Designing a nanobody against a SnoaL-like domain-containing protein

The target is a SnoaL-like domain-containing protein from Actinomycetes.

Target sequence: MHPDHEKLAAGFVTAITTGDTEALRRLYAPDARIWHNGDATEQTVEENLRTLRWLARNLHDFRYEEIRRDPAAHGYVQRHVLRGRLPDGTAIQVPACLFVTVDGGRITRIEEYADSRATDALRAHAAARRAAREAKG

Starting nanobody, numbered sequentially along its chain: EVQLVESGGGLVQPGGSLTLSCAASGSISSLLAMAWYRQAPGKKRELVAGIFPFFGIKYMDSVKGRFTISRDNAKNSVYLQMNSLRAEDTAVYYCAAGRDLDLDEAYWGQGTLVTVSS

Folding the sequences together gives this model.
């Protein structure tokens, strides 16, 4: 594992779990693209920052555990389990594998494969927030 | 800044099909989540189907296997294919879109009426 990639990867995880969007923006190349399995299209940096900020705002004890990193031709591969707890107490654990492309010390591309069923509770939480606001109106 | 216009509603017999369309215009590059809701007379508005980036697609249980949500980013549109329609599917259907992964502070269309009656 390249030491520079190990440092980048650790800084990326820290910025995500602390909701540090300024740090995240500096770690991405401006034209980076982020793709998740099940998505029809790729996210821009700004779309991805909103995704990551949402996770940081909605998960208590938001963290990545069981992290394993391997070298790749143009970056690294990271396996982890995304963990946290929804406001209603529901535990979240999402196994994932990220293929991260690095150039010039910045992330230029992420391809993430995650357990789609493990995100069911996150989707239910997102839908319930809308339903709750409709009930008040 | 964002305008949503629904179309495709109408009168259909039980067992029939309809396709609803929702065209988005304005500052649409900021939209992440898109969904269809419905509201029957005397009932609360409820989520029918939604596309939530990262989280995937959600359907209410009663429409699973009958309805399909899809999105065409080139046309800035979201669709709801409704098959095997039942009388209980009668409602005004609303398109919603949001800048976050949930639909908090969502933009809404005006709605399109679907009536399933023999």
């Amino acid at each position: 594992m390249h030491p520079d990639h190990e440092k980048l990867a650790a800084g990326f995880v820290t910025a995500i779990t602390t909701g540090d969007t300024e740090a995240l923006r500096r770690l991405y190349a401006p034209d980076a693209r982020i793709w998740h399995n099940g998505d029809a299209t790729e996210q821009t940096v700004e779309e991805n920052l909103r995704t990551l900020r949402w996770l940081a705002r909605n998960l208590h004890d938001f963290r990545y555990e069981e992290i394993r990193r391997d070298p790749a031709a143009h970056g690294y591969v990271q396996r982890h389990v995304l963990r946290g707890r929804l406001p209603d107490g529901t535990a979240i654990q999402v196994p994932a594998c990220l293929f991260v492309t690095v150039d010039g010390g910045r992330i230029t591309r992420i391809e993430e494969y995650a357990d789609s069923r493990a995100t069911d509770a996150l989707r239910a939480h997102a839908a319930a927030r809308r339903a709750a606001r409709e009930a008040k109106g | 800044e964002v305008q949503l216009v629904e179309s495709g509603g109408g009168l259909v017999q039980p067992g029939g099909s309809l396709t609803l369309s929702c065209a988005a215009s304005g500052s649409i590059s900021s939209l992440l989540a898109m969904a269809w809701y419905r509201q029957a007379p005397g009932k609360k508005r409820e989520l029918v189907a939604g596309i939530f980036p990262f989280f995937g697609i959600k359907y209410m249980d009663s429409v699973k296997g009958r309805f399909t949500i899809s999105r065409d980013n080139a046309k800035n549109s979201v669709y709801l294919q409704m098959n095997s329609l039942r009388a209980e599917d009668t409602a005004v259907y609303y398109c919603a879109a949001g800048r976050d992964l949930d639909l908090d502070e969502a933009y809404w269309g005006q709605g399109t009426l679907v009536t399933v009656s023999s």

All structures and binding outcomes here are computed predictions, not laboratory measurements.

Candidate 1. Problem: The starting nanobody is the template, meaning the best design so far. Its F52 (CDR2) rests against target A126, and the backbone of its R99 (CDR3) hydrogen-bonds to target R50. Are F52→L and R99→W together predicted to harm binding? Solution: Yes, they are predicted to be deleterious, and the template stays. No reliable bound structure emerges, and neither replacement can be blamed individually.

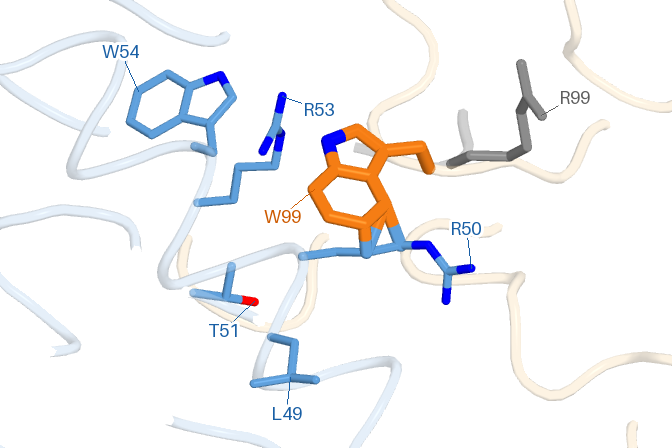
R99→W near target R50 and W54, with the old side chain gray, the new one orange and target residues blue. Each close-up shows one of several predicted models, with close polar atoms joined by dashes; the text goes by what most predictions agree on, which may be fewer bonds.

Candidate 2. Problem: Binder F55 (CDR2) lies against target W54, L122 and R123, with a backbone hydrogen bond to R123; binder R99 bonds to target R50. Do F55→W and R99→Q reduce predicted affinity? Solution: Yes, it seems to decrease, so both are dropped. The nanobody's placement becomes uncertain. Tryptophan may be too bulky between these target helices, although the pair does not isolate it.

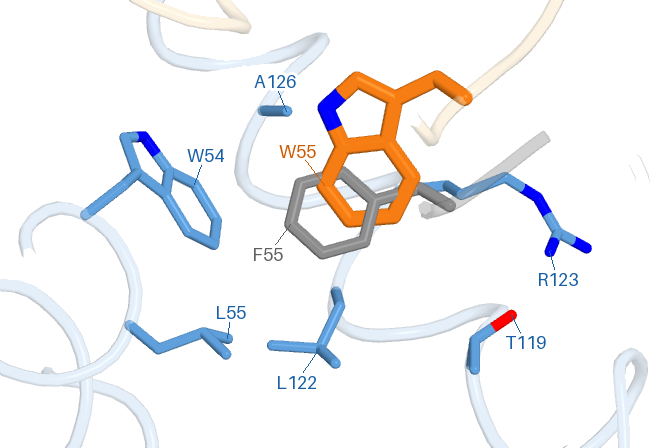
F55→W among target W54, L122 and R123.

Candidate 3. Problem: F55→R replaces that same binder ring, while D104→I (CDR3) removes an acid paired with target R129. Is this candidate predicted to be at least as good as the template? Solution: No, it falls short and is set aside. Its contacts cannot be assigned reliably. Adding positive charge while removing negative charge plausibly suits this arginine-rich target helix poorly.

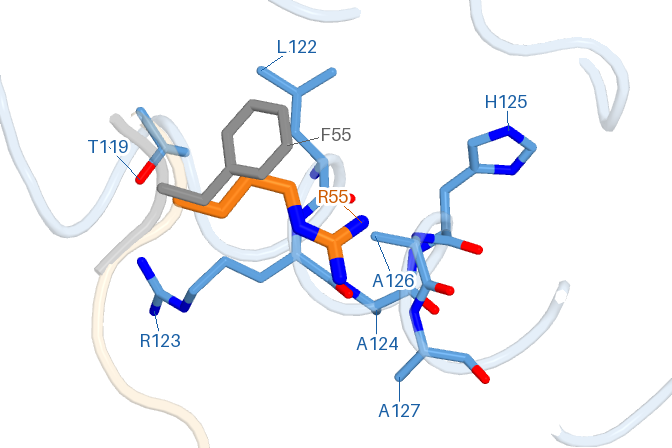
F55→R overlaid on the template's pose, near target L122 and R123.

Candidate 4. Problem: Binder L32 (CDR1) leans on target E47. Does L32→Y raise, lower or preserve predicted binding? Solution: It lowers it, so leucine stays. There is no dependable pose to inspect, but the longer, more rigid tyrosine may not fit where leucine meets the target helix.

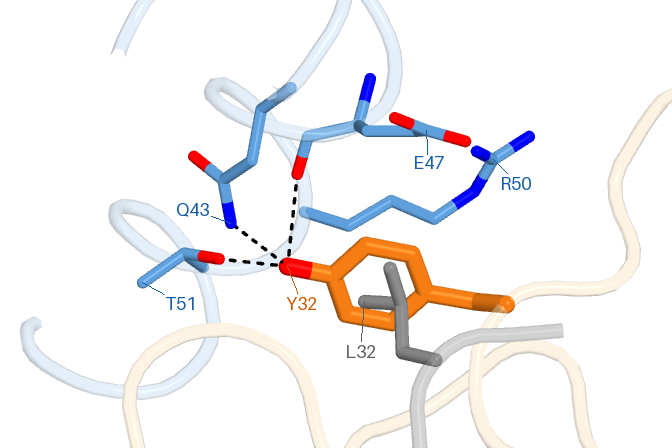
L32→Y beside target Q43, E47 and R50.

Candidate 5. Problem: Binder S30 (CDR1) makes a backbone hydrogen bond to target R50, while binder L32 touches target E47. How do S30→A and L32→D affect the modelled bound state? Solution: It is destabilised, and neither is kept. No clear binding arrangement results. Aspartate could repel E47, though losing the serine hydroxyl may also matter.

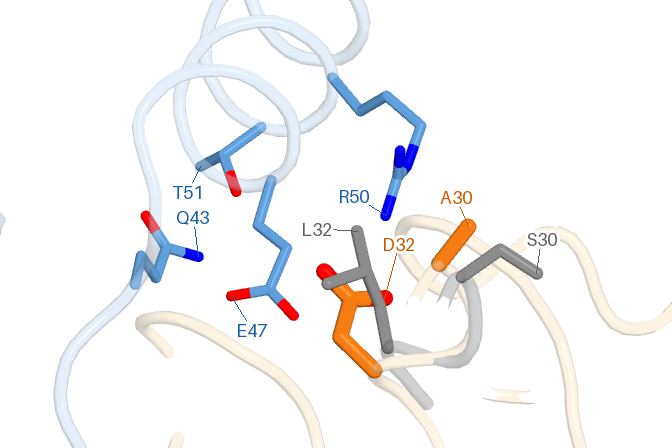
S30→A and L32→D overlaid on the template's pose, near target E47 and R50.

Candidate 6. Problem: Binder F54 (CDR2) nestles against target H36, T51 and L55, with a backbone hydrogen bond to target D39. Could F54→D give a tighter predicted hold? Solution: No, a looser hold is predicted, and the template stands. The complex is too uncertain to read. Burying a charge in a partly hydrophobic site near acidic D39 is probably costly.

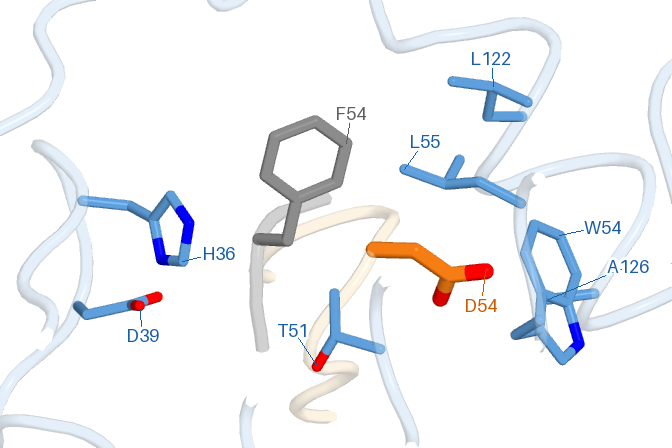
F54→D overlaid on the template's pose, near target H36, D39 and L55.

Candidate 7. Problem: F54→H offers target H36, T51 and L55 a different ring. Is it predicted to be deleterious to binding? Solution: Yes, and it is discarded. The nanobody finds no convincing position. Histidine is aromatic but polar, which suggests that the site values hydrophobic character more than a ring as such.

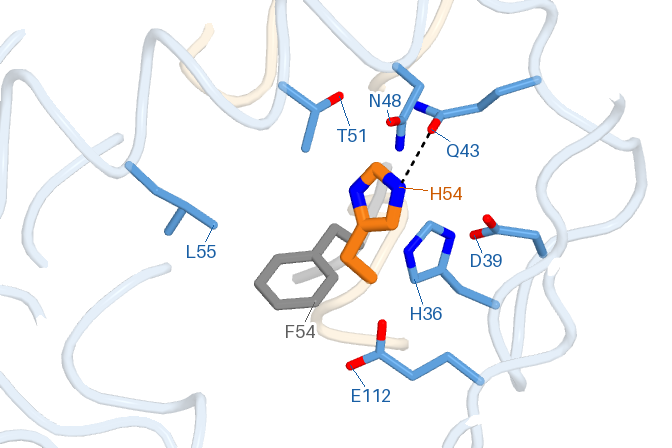
F54→H among target H36, D39, T51 and L55.

Candidate 8. Problem: Binder D102 (CDR3) touches target W54 and A126, hydrogen-bonds to W54 and forms a salt bridge with R129. Does D102→E, with F54→N beside target H36 and L55, reduce predicted affinity? Solution: Yes, it seems to fall, leaving the template unchanged. No trustworthy contacts emerge. Asparagine may be too polar, and the longer glutamate may misplace its charge, but these effects cannot be separated.

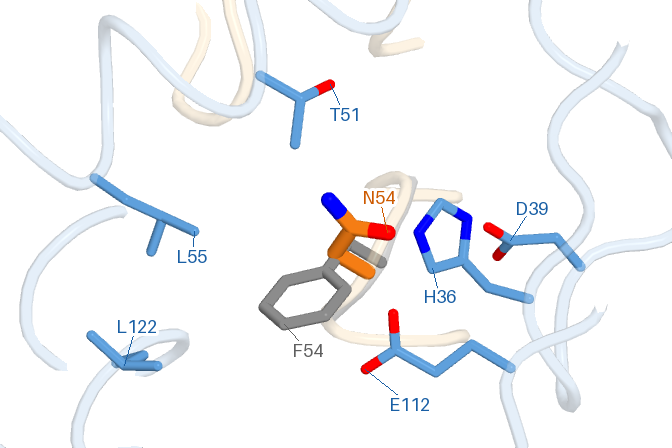
F54→N near target H36, T51 and L55.

Candidate 9. Problem: L32→R changes the binder's contact with target E47, and F54→W enlarges the ring against target H36, T51 and L55. Does predicted binding at least match the template's? Solution: No, it falls short, and both are dropped. The binding geometry is unresolved. Arginine could in principle pair with E47, but either larger side chain may crowd its site.

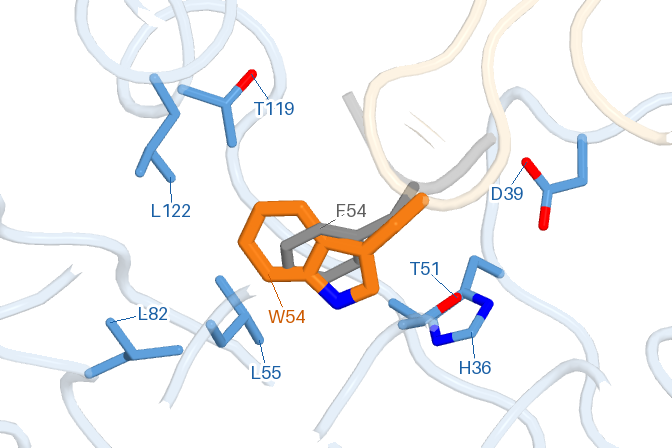
F54→W among target H36, L55, L82 and L122.

Candidate 10. Problem: Binder S30 bonds through its backbone to target R50, and binder F55 contacts target W54, L122 and R123. Do S30→D and F55→G raise, lower or preserve predicted binding? Solution: They lower it, so the template remains. No credible pose is found. Glycine removes the ring's packing surface and loosens the loop, a plausible cause, though aspartate may contribute.

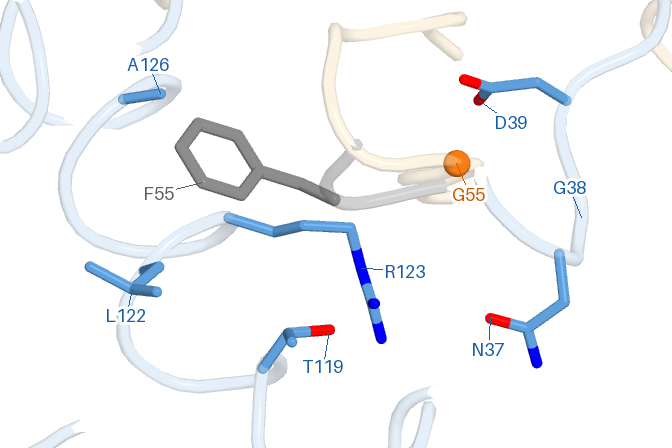
F55→G overlaid on the template's pose, near target T119, L122 and R123.

Candidate 11. Problem: Binder F54 and F55 together cover a patch including target H36, W54, L55 and L122. What do F54→H and F55→T do to the modelled bound state? Solution: They destabilise it and are not carried forward. The placement is again unreliable. Histidine is already unfavorable alone, and the smaller, more polar threonine next door provides no rescue.

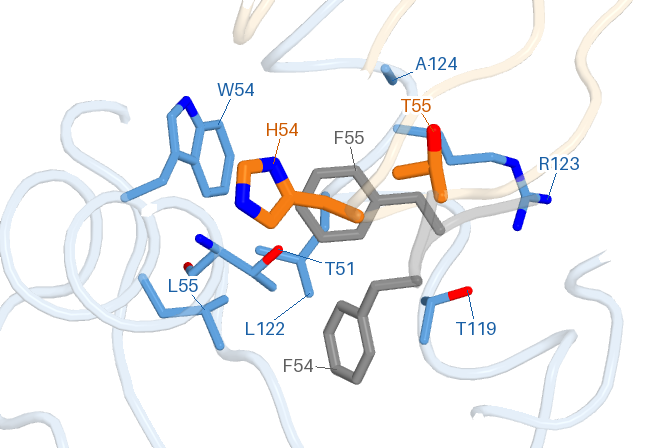
F54→H and F55→T overlaid on the template's pose, near target W54, L55 and L122.

Candidate 12. Problem: Binder L31 (CDR1) has no consistent contact with the target. Could L31→F tighten the predicted hold? Solution: Yes, a tighter hold is predicted, and this candidate becomes the template. F31 makes no lasting contact either, but binder S30 gains a hydrogen bond to target R50, and binder L32 now touches R50 too. The ring may act indirectly by shaping the loop.

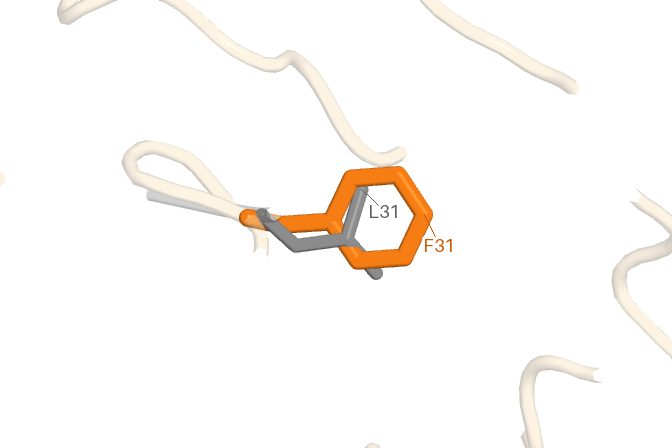
L31→F, with no target residue close enough to be drawn.

Candidate 13. Problem: In the new template, F54 touches target H36 and L55 and bonds through its backbone to D39; binder K58 (CDR2) lies against target R123. Are F54→L and K58→D predicted to harm binding? Solution: No, they are predicted to be advantageous, and both join F31 in the template. L54 meets target H36 and T51 and keeps the D39 bond, while D58 forms a salt bridge with target R130. Binder F52 gains contact with R130 as binder W108 loses it, and binder D102 adds a salt bridge and backbone hydrogen bond to target R133. Leucine probably preserves the hydrophobic fit while aspartate complements the arginines, but neither earns the credit alone.

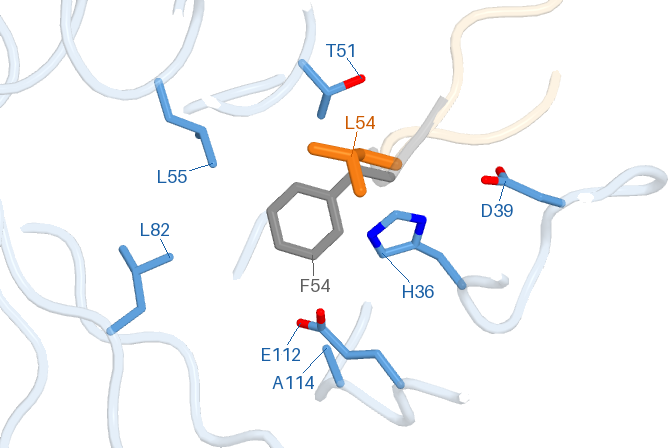
F54→L among target H36, D39, T51 and L55.

Candidate 14. Problem: Binder L101 (CDR3) rests on target W54. Does L101→P reduce predicted affinity? Solution: Yes, it seems to decrease, so the template keeps leucine. Proline still touches W54, and binder D102 gains contact with target R130. However, D102 loses its hydrogen bond to W54, binder L54 its backbone bond to target D39, and binder S30 its packing against target E47. In this setting, proline's rigid backbone may shift the wider interface.

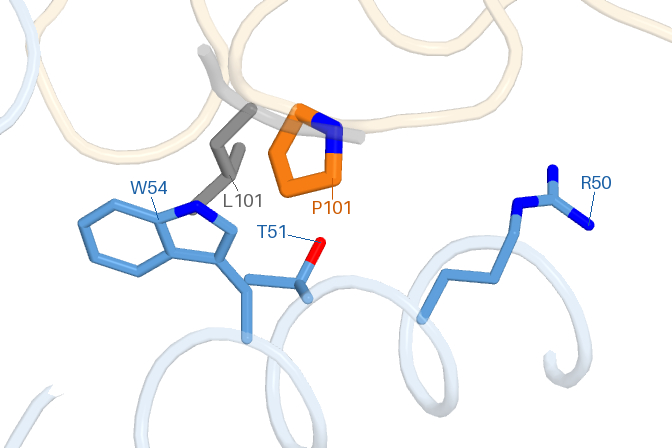
L101→P beside target R50, T51 and W54.

Candidate 15. Problem: Binder R99 touches target R50 and bonds to it through the backbone, placing two positive charges close together; binder L101 rests on target W54. With R99→Q and L101→P, is predicted binding at least as good as the template's? Solution: Yes, it surpasses it, and both are kept. Q99 still touches R50, and P101 retains W54 while adding a backbone hydrogen bond to target R130. Binder D100 gains a salt bridge with R50, and binder R45 reaches target E134. Binder S30, L54 and D104 lose packing against target E47, H36 and R133, respectively. Since proline alone is unfavorable, glutamine makes the difference here, probably by relieving repulsion with R50. That benefit may depend on context, as R99→Q loses when paired with F55→W.

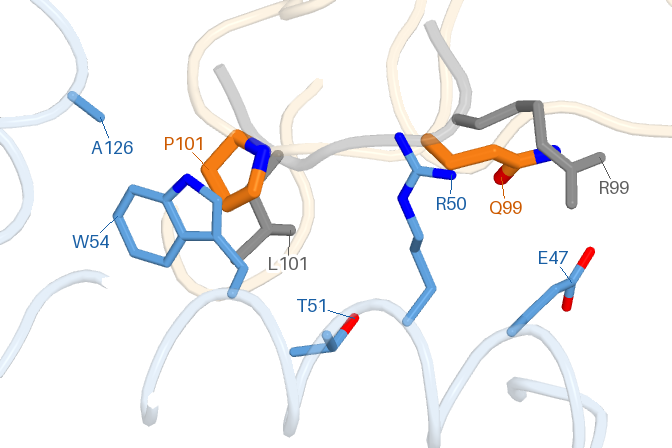
R99→Q and L101→P near target R50 and W54.

The best design overall is candidate 15, which carries L31→F, F54→L, K58→D, R99→Q and L101→P. It is predicted to bind far better than the starting nanobody, and its interface is modelled with confidence.

Final sequence: EVQLVESGGGLVQPGGSLTLSCAASGSISSFLAMAWYRQAPGKKRELVAGIFPLFGIDYMDSVKGRFTISRDNAKNSVYLQMNSLRAEDTAVYYCAAGQDPDLDEAYWGQGTLVTVSS

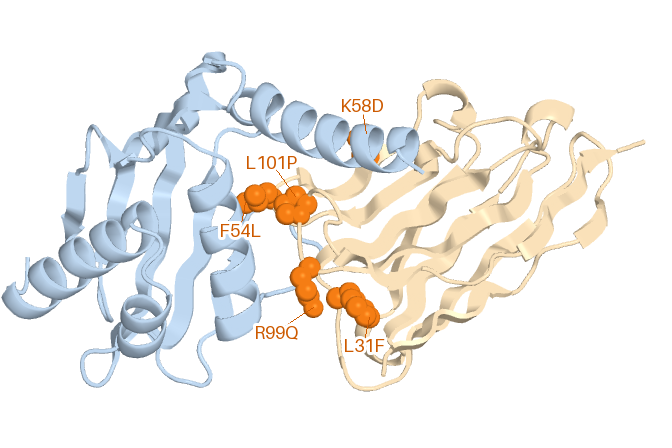
The whole final complex, with the target pale blue, the binder pale orange and side chains that differ from the start as orange spheres.

The predictions favor a hydrophobic center flanked by acids. In the final complex, binder L54 meets target T51, W54 and L55, binder F55 meets target T119, L122 and R123, and binder L32 rests on target Q43 and E47. Leucine or phenylalanine suits position 54, while phenylalanine at 55 and leucine at 32 are best retained. Phenylalanine at 31 appears to help indirectly.

Around that center, binder D100, D102 and D104 pair with the target's arginines R50, R129 and R133, and D102 also hydrogen-bonds to target W54. Binder D58 fits this pattern, although its salt bridge is not among the final complex's contacts. Neutral glutamine at 99 is favored alongside proline at 101.

The predictions argue against polar or charged side chains at binder position 54, tyrosine at 32, and proline at 101 while 99 remains arginine. Less firmly, because the evidence comes from paired replacements, they also discourage charge at 32, tryptophan at 54 or 55, and removing the ring at 55.